Fitting an antibody to the loops of an F5/8 type C domain

A glutamate sits just past a tyrosine and a pair of histidines on a surface loop of our target, an F5/8 type C domain containing protein. Together with neighbouring loops, it forms a site where charges and aromatic rings lie close together.

The target sequence is: MQNLAISDTGAIIHEFSSQYHHESRCSNLLLRDPSLVWFTSVTEQLPQYVIFKLKSEAEIYKVGIYLHGENNQNPKRIEILVSENGKDFISIIESELEHRAGDFLFKLDKPINGSFVKFLITENFGGSGIYISKCFVFGKLIEKI

The starting binder is an antibody Fv: VH: QVQLQQSGAELVKPGASVKLSCKASGYTFTHYYMYWVKQRPGQGLEWIGEIDAEDGKTNFNEKFKSKATLTVDKSSSTAYMQLSSLTSEDSAVYYCTRLFFLSYWGQGTLVTVSA VL: DIQMTQSPASLSVSVGETVTITCRASENIDKYLAWYQQKQGKSPQLLVYAADDLGDGVPSRFSGSGSGTQYSLKINSLQSEDFGSYYCQHQDDDTATFGGGTKLEIK

Here is the predicted structure of the unmutated complex.
Amino acid sequence: MQNLAISDTGAIIHEFSSQYHHESRCSNLLLRDPSLVWFTSVTEQLPQYVIFKLKSEAEIYKVGIYLHGENNQNPKRIEILVSENGKDFISIIESELEHRAGDFLFKLDKPINGSFVKFLITENFGGSGIYISKCFVFGKLIEKI
Amino acid sequence: QVQLQQSGAELVKPGASVKLSCKASGYTFTHYYMYWVKQRPGQGLEWIGEIDAEDGKTNFNEKFKSKATLTVDKSSSTAYMQLSSLTSEDSAVYYCTRLFFLSYWGQGTLVTVSA
Amino acid sequence: DIQMTQSPASLSVSVGETVTITCRASENIDKYLAWYQQKQGKSPQLLVYAADDLGDGVPSRFSGSGSGTQYSLKINSLQSEDFGSYYCQHQDDDTATFGGGTKLEIK
Repeated sequence: MQNLAISDTGAIIHEFSSQYHHESRCSNLLLRDPSLVWFTSVTEQLPQYVIFKLKSEAEIYKVGIYLHGENNQNPKRIEILVSENGKDFISIIESELEHRAGDFLFKLDKPINGSFVKFLITENFGGSGIYISKCFVFGKLIEKI
Repeated sequence: QVQLQQSGAELVKPGASVKLSCKASGYTFTHYYMYWVKQRPGQGLEWIGEIDAEDGKTNFNEKFKSKATLTVDKSSSTAYMQLSSLTSEDSAVYYCTRLFFLSYWGQGTLVTVSA
Repeated sequence: DIQMTQSPASLSVSVGETVTITCRASENIDKYLAWYQQKQGKSPQLLVYAADDLGDGVPSRFSGSGSGTQYSLKINSLQSEDFGSYYCQHQDDDTATFGGGTKLEIK
């Protein structure tokens, strides 16, 4: 089972809301280095989001995020959405997150097909921005032809 | 583990140059800037400059623009700072650091310029 | 050049007291501001970034605040390990200017 939300499996950042500065740029989410982090603007209000475009349409089984720390900028409420066309998104996960570091993984009741995955953060634990260390989209790429 | 290992103490004469090193490990060197900071005995921190480890582009505190030269060697994950035309004002501890919320600091290199 | 004016330069306080250190930027820096602690003989350590976001492992008795040109670091119920020097820093992609520092001493 492979993470489809990284450059090694062909994903790109389709769109994102903001980033604080170059070293915390949103494209850090595409890299395997666990010390890399996306940190959002601190002068723009929530919600903050990133949309991945997968290499191709995929059958998606599990989604989530990884957080490196337990601080006031941790995401508290997350929505994860999927789209075939990058415009019409279907909510697949809505959750309140524990205030902790580590993996937050959500296994889907039924697999869903999609080409775009949106991570939307609507609340944090009191900071001005939010960070995410990794986004996970576990599934199988659907080969055309 | 992220580590920034700096070169050893230097005792140098006025007018000479010195080249300090900072070896990074435990992270992808080319994804971050490397910052250099000066601290004279009993005094505060002064930013010297920064270098983008990917393309070598630098930004300097104007006070240090003619004093310091910053370079990187990507193959060894090592940043360098050369200080030229040394005077007693250059006697200090020099830190390399990766700033921001995942901040890591080298242990510092003492440079002593003896008259 | 953005100037960072930090006050007070030194402060003598007792364990259990609450301390506030201030930092003024010569122009709006949009919360591109960090706070560092340096214990004697040690490298600096991050406390706060982006004006009010705590660094990893930093105790909750530390808090940052401010916007525009005016920023503060607050230490509630000061502990014996908190004595040392504190620095604000304006840090964005182009600059990393420090304030003059505040030495926090036991009374």

Binder residues carry a VH or VL prefix, and all others belong to the target. Numbering runs sequentially along each chain and follows no antibody scheme. Every structure and binding effect here is computed, not measured. Each mutant is built on the best design so far and compared with it.

Is VL Y49E + L54M an upgrade over the starting design? No, it is a predicted downgrade. The framework residue VL Tyr49 rests against Phe39 and Gln73 and hydrogen bonds to the latter, whereas glutamate only grazes His21. In CDR-L2, methionine loses the backbone hydrogen bonds that VL Leu54 makes to Asn72 and Gln73. Either loss could be responsible.

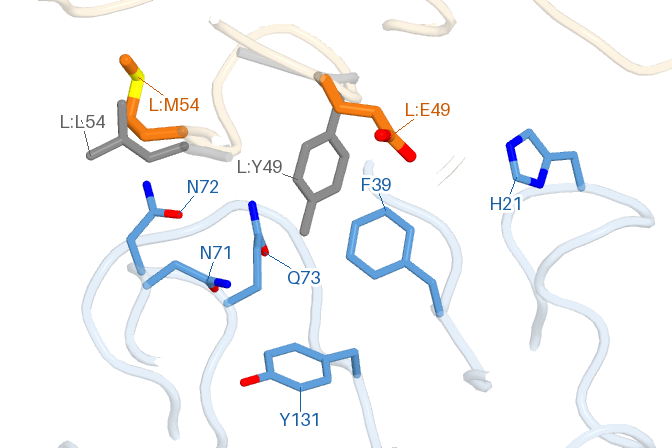
VL Y49E + L54M near His21, Phe39, Asn72 and Gln73, with old side chains in gray, new ones in orange and target residues in blue. Dashes in these pictures mark polar contacts in a single prediction; a bond that most other predictions lack is treated as absent in the text.

Does VH Y27E + Y35R disrupt association with the target? No, predicted association is about the same. In CDR-H1, arginine replaces the hydrogen bond from VH Tyr35 to Glu23 with a salt bridge, a natural pairing for a carboxylate. VH Glu27 gives up faint contacts with Asp33 and Ser35, and nearby VH Tyr32 lets go of Ser35 and Leu36. Gains and losses may cancel, and the starting design stays.

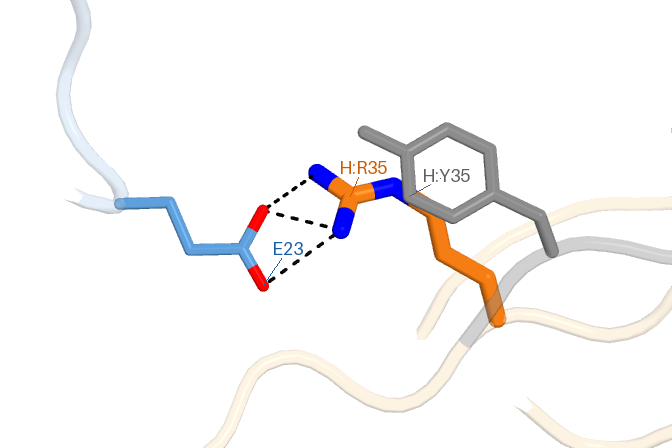
VH Y35R beside the target's Glu23.

Should we worry about what VL Y32G does to binding? Yes, binding is predicted to worsen sharply. VL Tyr32, in CDR-L1, lies against Tyr20 and hydrogen bonds to its backbone. Glycine has no side chain to do either job and hardly reaches Tyr20. Its flexibility may also loosen the loop.

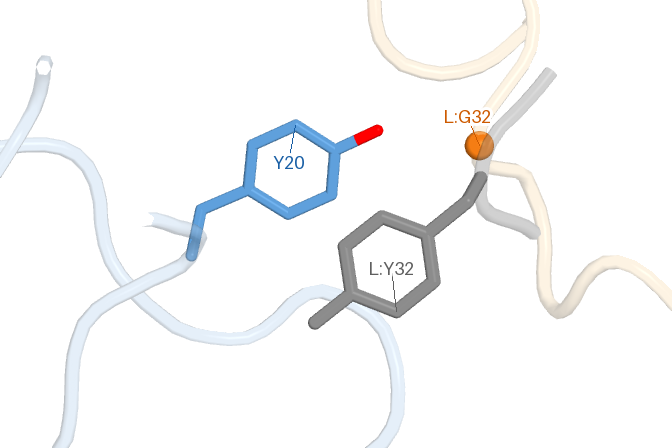
VL Y32G beside the target's Tyr20.

Does VL D30G + D93E cost us anything? Yes, some predicted binding is lost. VL position 30, in CDR-L1, only skims Val42 and Thr43 before and after. In CDR-L3, glutamate keeps the hold that VL Asp93 has on His22, including the hydrogen bond to its backbone. The contacts do not explain this drop.

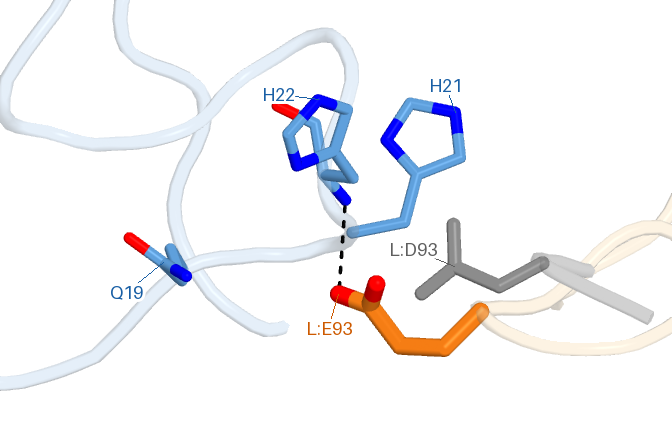
VL D93E with Gln19, His21 and His22.

Does VH F101P leave affinity where it is? No, predicted affinity actually increases. VH Phe101, in CDR-H3, touches Val37, His68 and Tyr131, while proline keeps only Val37. CDR-H1 also changes partners: VH His31 and VH Tyr32 gain hydrogen bonds to Asp33, as VH Thr28 loses one to Asp33 and VH Tyr32 loses its bonds to Ser35. Proline restricts the backbone, so a better loop shape may outweigh the smaller contact surface. This mutant becomes the best design so far, and its proline is carried forward.

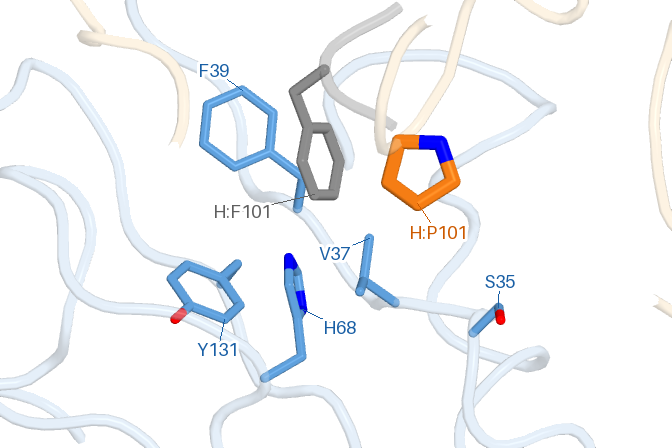
VH F101P among Ser35, Val37, Phe39, His68 and Tyr131.

Would VL Y49H + D52Y improve, impair or maintain binding? It is expected to impair it. In the proline design, VL Tyr49 contacts Tyr20 and Phe39 and hydrogen bonds to His21. The smaller histidine keeps Phe39, leaves Tyr20 and bonds to Gln73 instead. In CDR-L2, tyrosine forfeits the hydrogen bonds from VL Asp52 to Asn72 and Ser128. This mutant alone cannot separate the two effects.

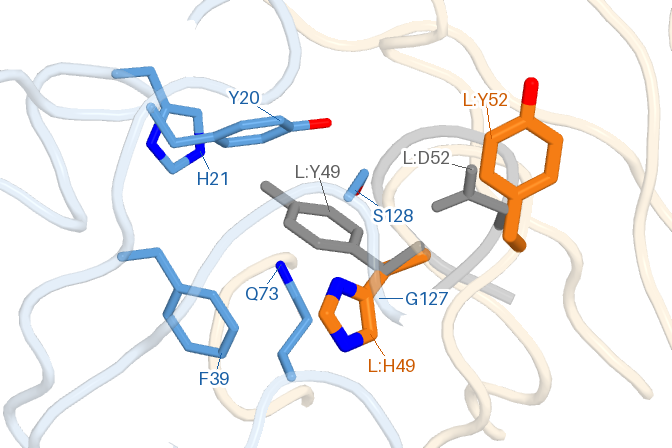
VL Y49H + D52Y with Tyr20, His21, Phe39, Gln73 and Ser128.

Is VL Y32W + Y49H an upgrade over the best design so far? No, it is a large downgrade in predicted binding. Tryptophan covers Tyr20 and His21, but lacks the hydroxyl of VL Tyr32 and loses the bond to the Tyr20 backbone. VL His49 again abandons Tyr20. Disturbing that residue from both positions may be especially costly, though neither mutation is isolated.

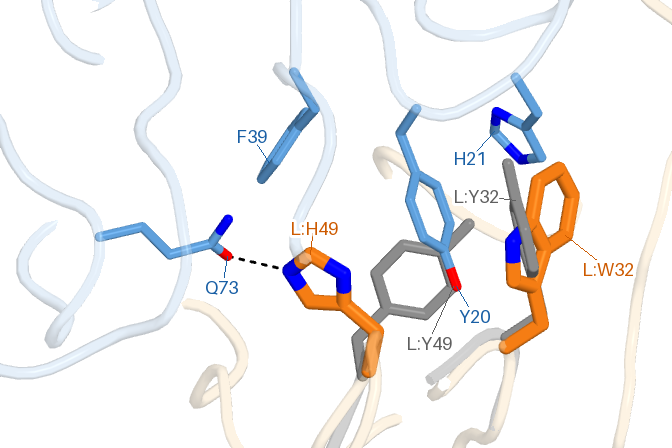
VL Y32W + Y49H around Tyr20, His21, Phe39 and Gln73.

Does VH Y32F + P101S disrupt association? Yes, the modelled association weakens. Without its hydroxyl, the ring at VH position 32 no longer bonds to Asp33 and sits against Glu23 and Leu36. VH His31 loses its bond to Asp33 too. Serine, more polar and flexible than VH Pro101, merely brushes Val37. Both mutations plausibly undo some of what the proline brings.

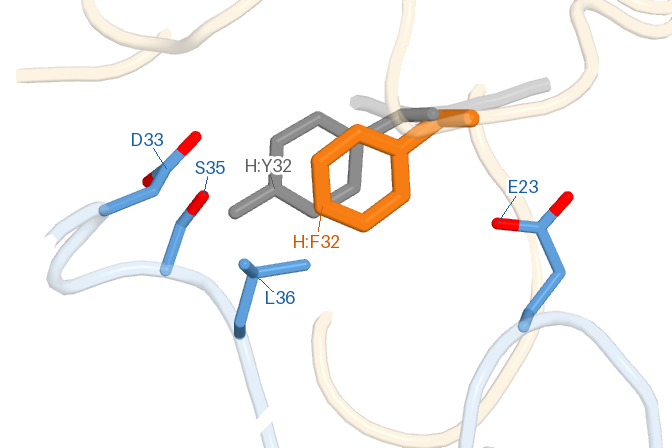
VH Y32F with Glu23, Asp33, Ser35 and Leu36.

Is VL Q91I any cause for concern? Yes, binding is predicted to worsen. VL Gln91, in CDR-L3, makes only light contact with Tyr20, His21 and Glu23. Isoleucine loses touch with Glu23, and the hydrogen bond from VH Tyr35 to that glutamate disappears as well. A branched, nonpolar side chain is probably a poor neighbour for the carboxylate.

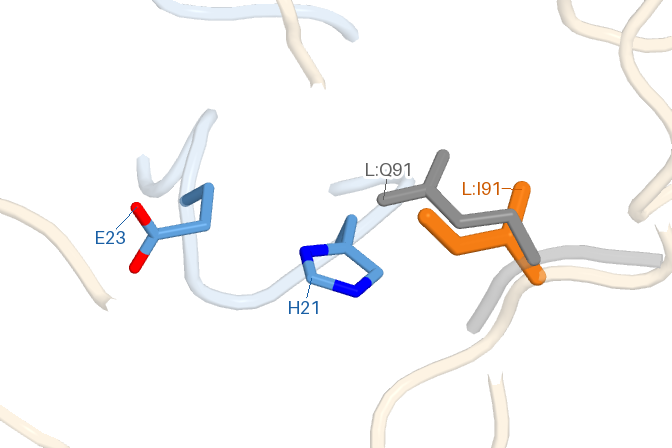
VL Q91I next to His21 and Glu23.

Does VH F100M cost anything in binding? Yes, computed binding falls. VH Phe100, in CDR-H3, nestles among His21, Glu23, Ser24 and Val37. Methionine leans on Tyr20 instead and makes a backbone hydrogen bond to His21, while VH His31 and VH Tyr32 lose their bonds to Asp33. Both side chains are hydrophobic, but a broad, rigid ring seems to fill this space better than a flexible chain.

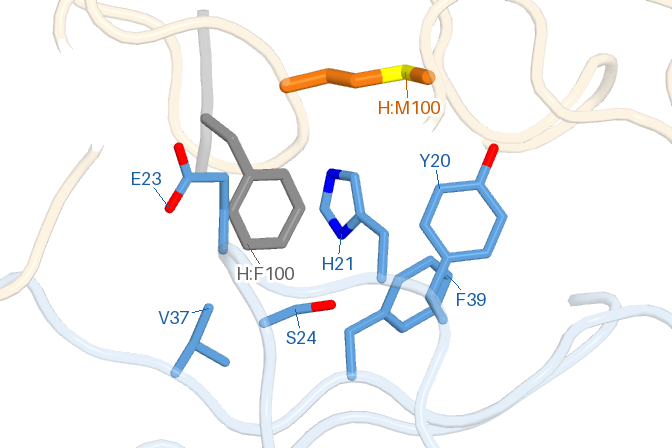
VH F100M among Tyr20, His21, Glu23, Ser24, Val37 and Phe39.

Does VL D93Q leave affinity intact? No, predicted affinity drops steeply. VL Asp93 sits against His21 and His22 and hydrogen bonds to the His22 backbone. Glutamine still touches His22 but loses the rest. Glutamate keeps that bond in the earlier double mutant, which also falls short, so both the charge and the short reach of aspartate may matter.

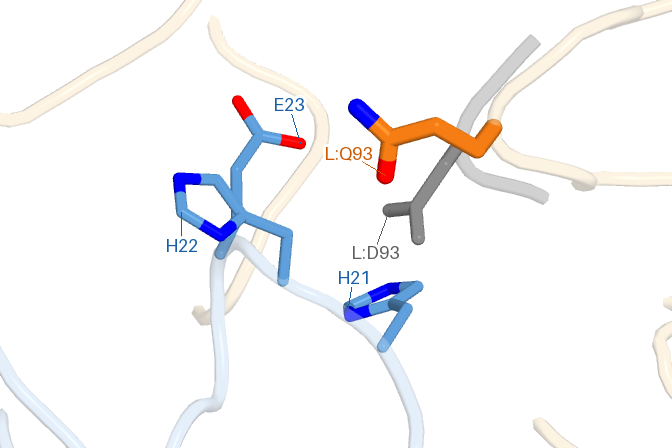
VL D93Q beside His21, His22 and Glu23.

Is VH H31D likely to improve, impair or maintain binding? The prediction is that it impairs it. VH His31, in CDR-H1, lies against Leu31, Asp33 and Leu36 and hydrogen bonds to Asp33. Aspartate keeps the Leu36 contact but puts its negative charge close to that of Asp33. Trading a hydrogen bond for repulsion is the likely problem.

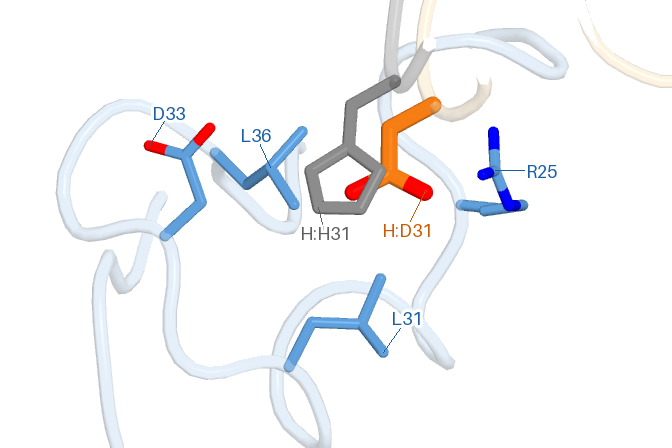
VH H31D with Arg25, Leu31, Asp33 and Leu36.

Is VL D52Y an upgrade on its own? No, it is a computed downgrade. VL Asp52 hydrogen bonds to Ser128 and makes a backbone bond to Asn72, while tyrosine finds no lasting contact. VL Lys31 also slips off Val42. The bulky ring appears to unsettle its surroundings and offer nothing in return.

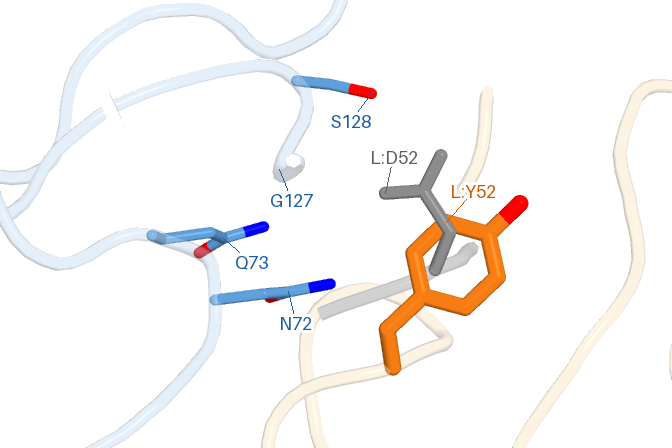
VL D52Y near Asn72, Gln73, Gly127 and Ser128.

Does VH P101E disrupt association with the target? Yes, predicted association is badly disrupted. Glutamate leaves Val37, the partner of VH Pro101, to bond with His21 and touch Phe39. The whole binder shifts on the target, and VH His31 and VH Tyr32 lose their bonds to Asp33. Taken with phenylalanine and serine, this suggests that the position prefers something compact, rigid and nonpolar.

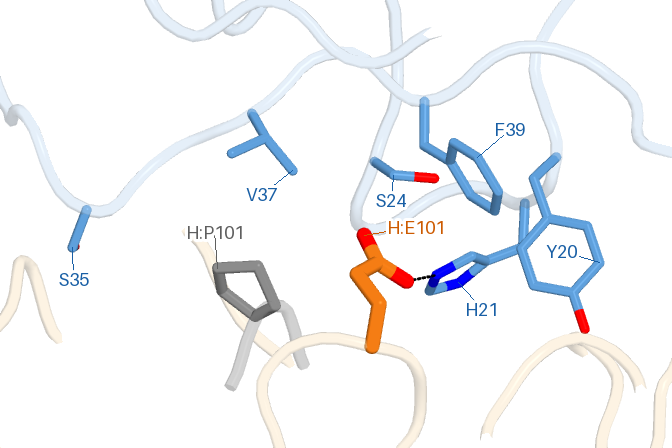
VH P101E with His21, Ser35, Val37 and Phe39.

Should we worry about what VH T30I + VL D53I does to binding? No, it is predicted to enhance it. In CDR-L2, VL Asp53 touches Gln73 and bonds to the Ser128 backbone. Isoleucine gives up that bond, keeps Gln73 and reaches Phe39, a good partner for a hydrophobic side chain. VH position 30, in CDR-H1, has no stable target contact either way, so the new packing is a tempting explanation, but neither mutation is tested alone. VL Asp52 also loses its bonds to Asn72 and Ser128, suggesting that they are dispensable here. Both isoleucines are carried forward.

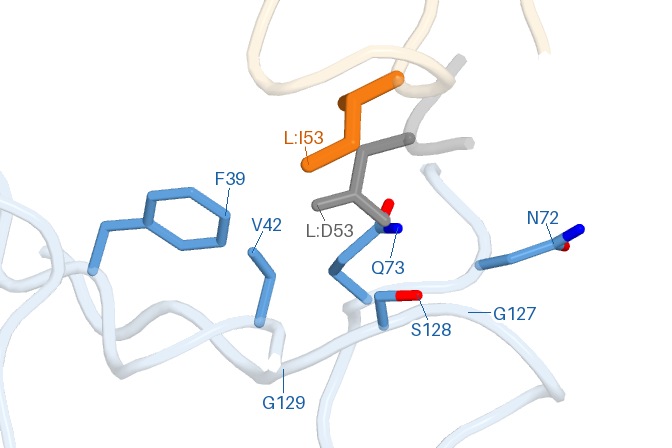
VL D53I among Phe39, Val42, Asn72, Gln73 and Ser128.

Does VH Y35Q cost us anything? Yes, a great deal of predicted binding is lost. VH Tyr35 both presses against Glu23 and hydrogen bonds to it, while glutamine scarcely reaches it. VH Tyr33 loses its contact with Glu23 too, and VL Gln91 loses the hydrogen bond it now makes there. Since arginine is tolerated in an earlier double mutant, the requirement may be a donor long enough to reach the carboxylate.

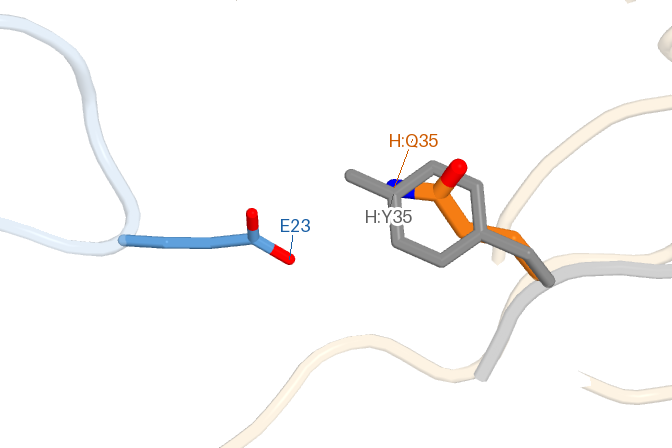
VH Y35Q beside the target's Glu23.

The best design overall is VH T30I + VH F101P + VL D53I, and its predicted binding is far better than that of the starting antibody, with a confidently modelled interface.

Its sequence is: VH: QVQLQQSGAELVKPGASVKLSCKASGYTFIHYYMYWVKQRPGQGLEWIGEIDAEDGKTNFNEKFKSKATLTVDKSSSTAYMQLSSLTSEDSAVYYCTRLFPLSYWGQGTLVTVSA VL: DIQMTQSPASLSVSVGETVTITCRASENIDKYLAWYQQKQGKSPQLLVYAADILGDGVPSRFSGSGSGTQYSLKINSLQSEDFGSYYCQHQDDDTATFGGGTKLEIK

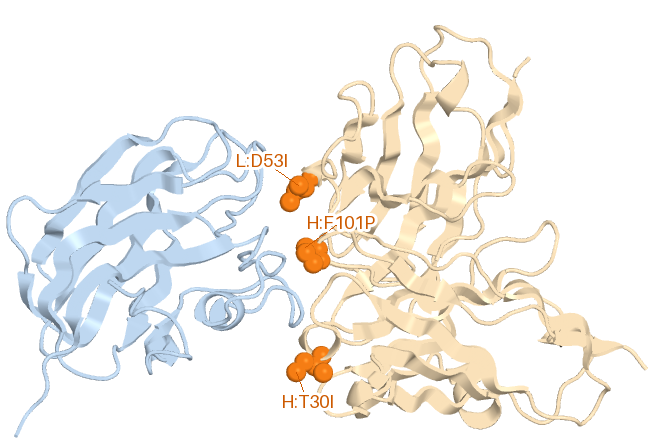
The final complex, with the target in pale blue, the binder in pale orange and the side chains that differ from the start as orange spheres.

The predictions favor a binder that grips the loop from Tyr20 to Ser24 with aromatic rings and well-placed polar groups. Glu23 wants a long hydrogen bond donor at VH position 35, supported by VH Tyr33 and a polar VL Gln91. VH Phe100 fills the space alongside, VL Tyr32 offers Tyr20 both a ring and a hydroxyl, and a short, acidic VL Asp93 meets the His22 backbone.

Around that core, they favor donors for Asp33 at VH His31 and VH Tyr32, a compact VH Pro101 against Val37, and hydrophobic cover for Phe39 from VL Tyr49, VL Ala50 and VL Ile53. They argue against acids at VH positions 31 and 101, a bulky ring at VL position 52, and replacing the interface tyrosines or VH Phe100 with side chains that do only part of their job.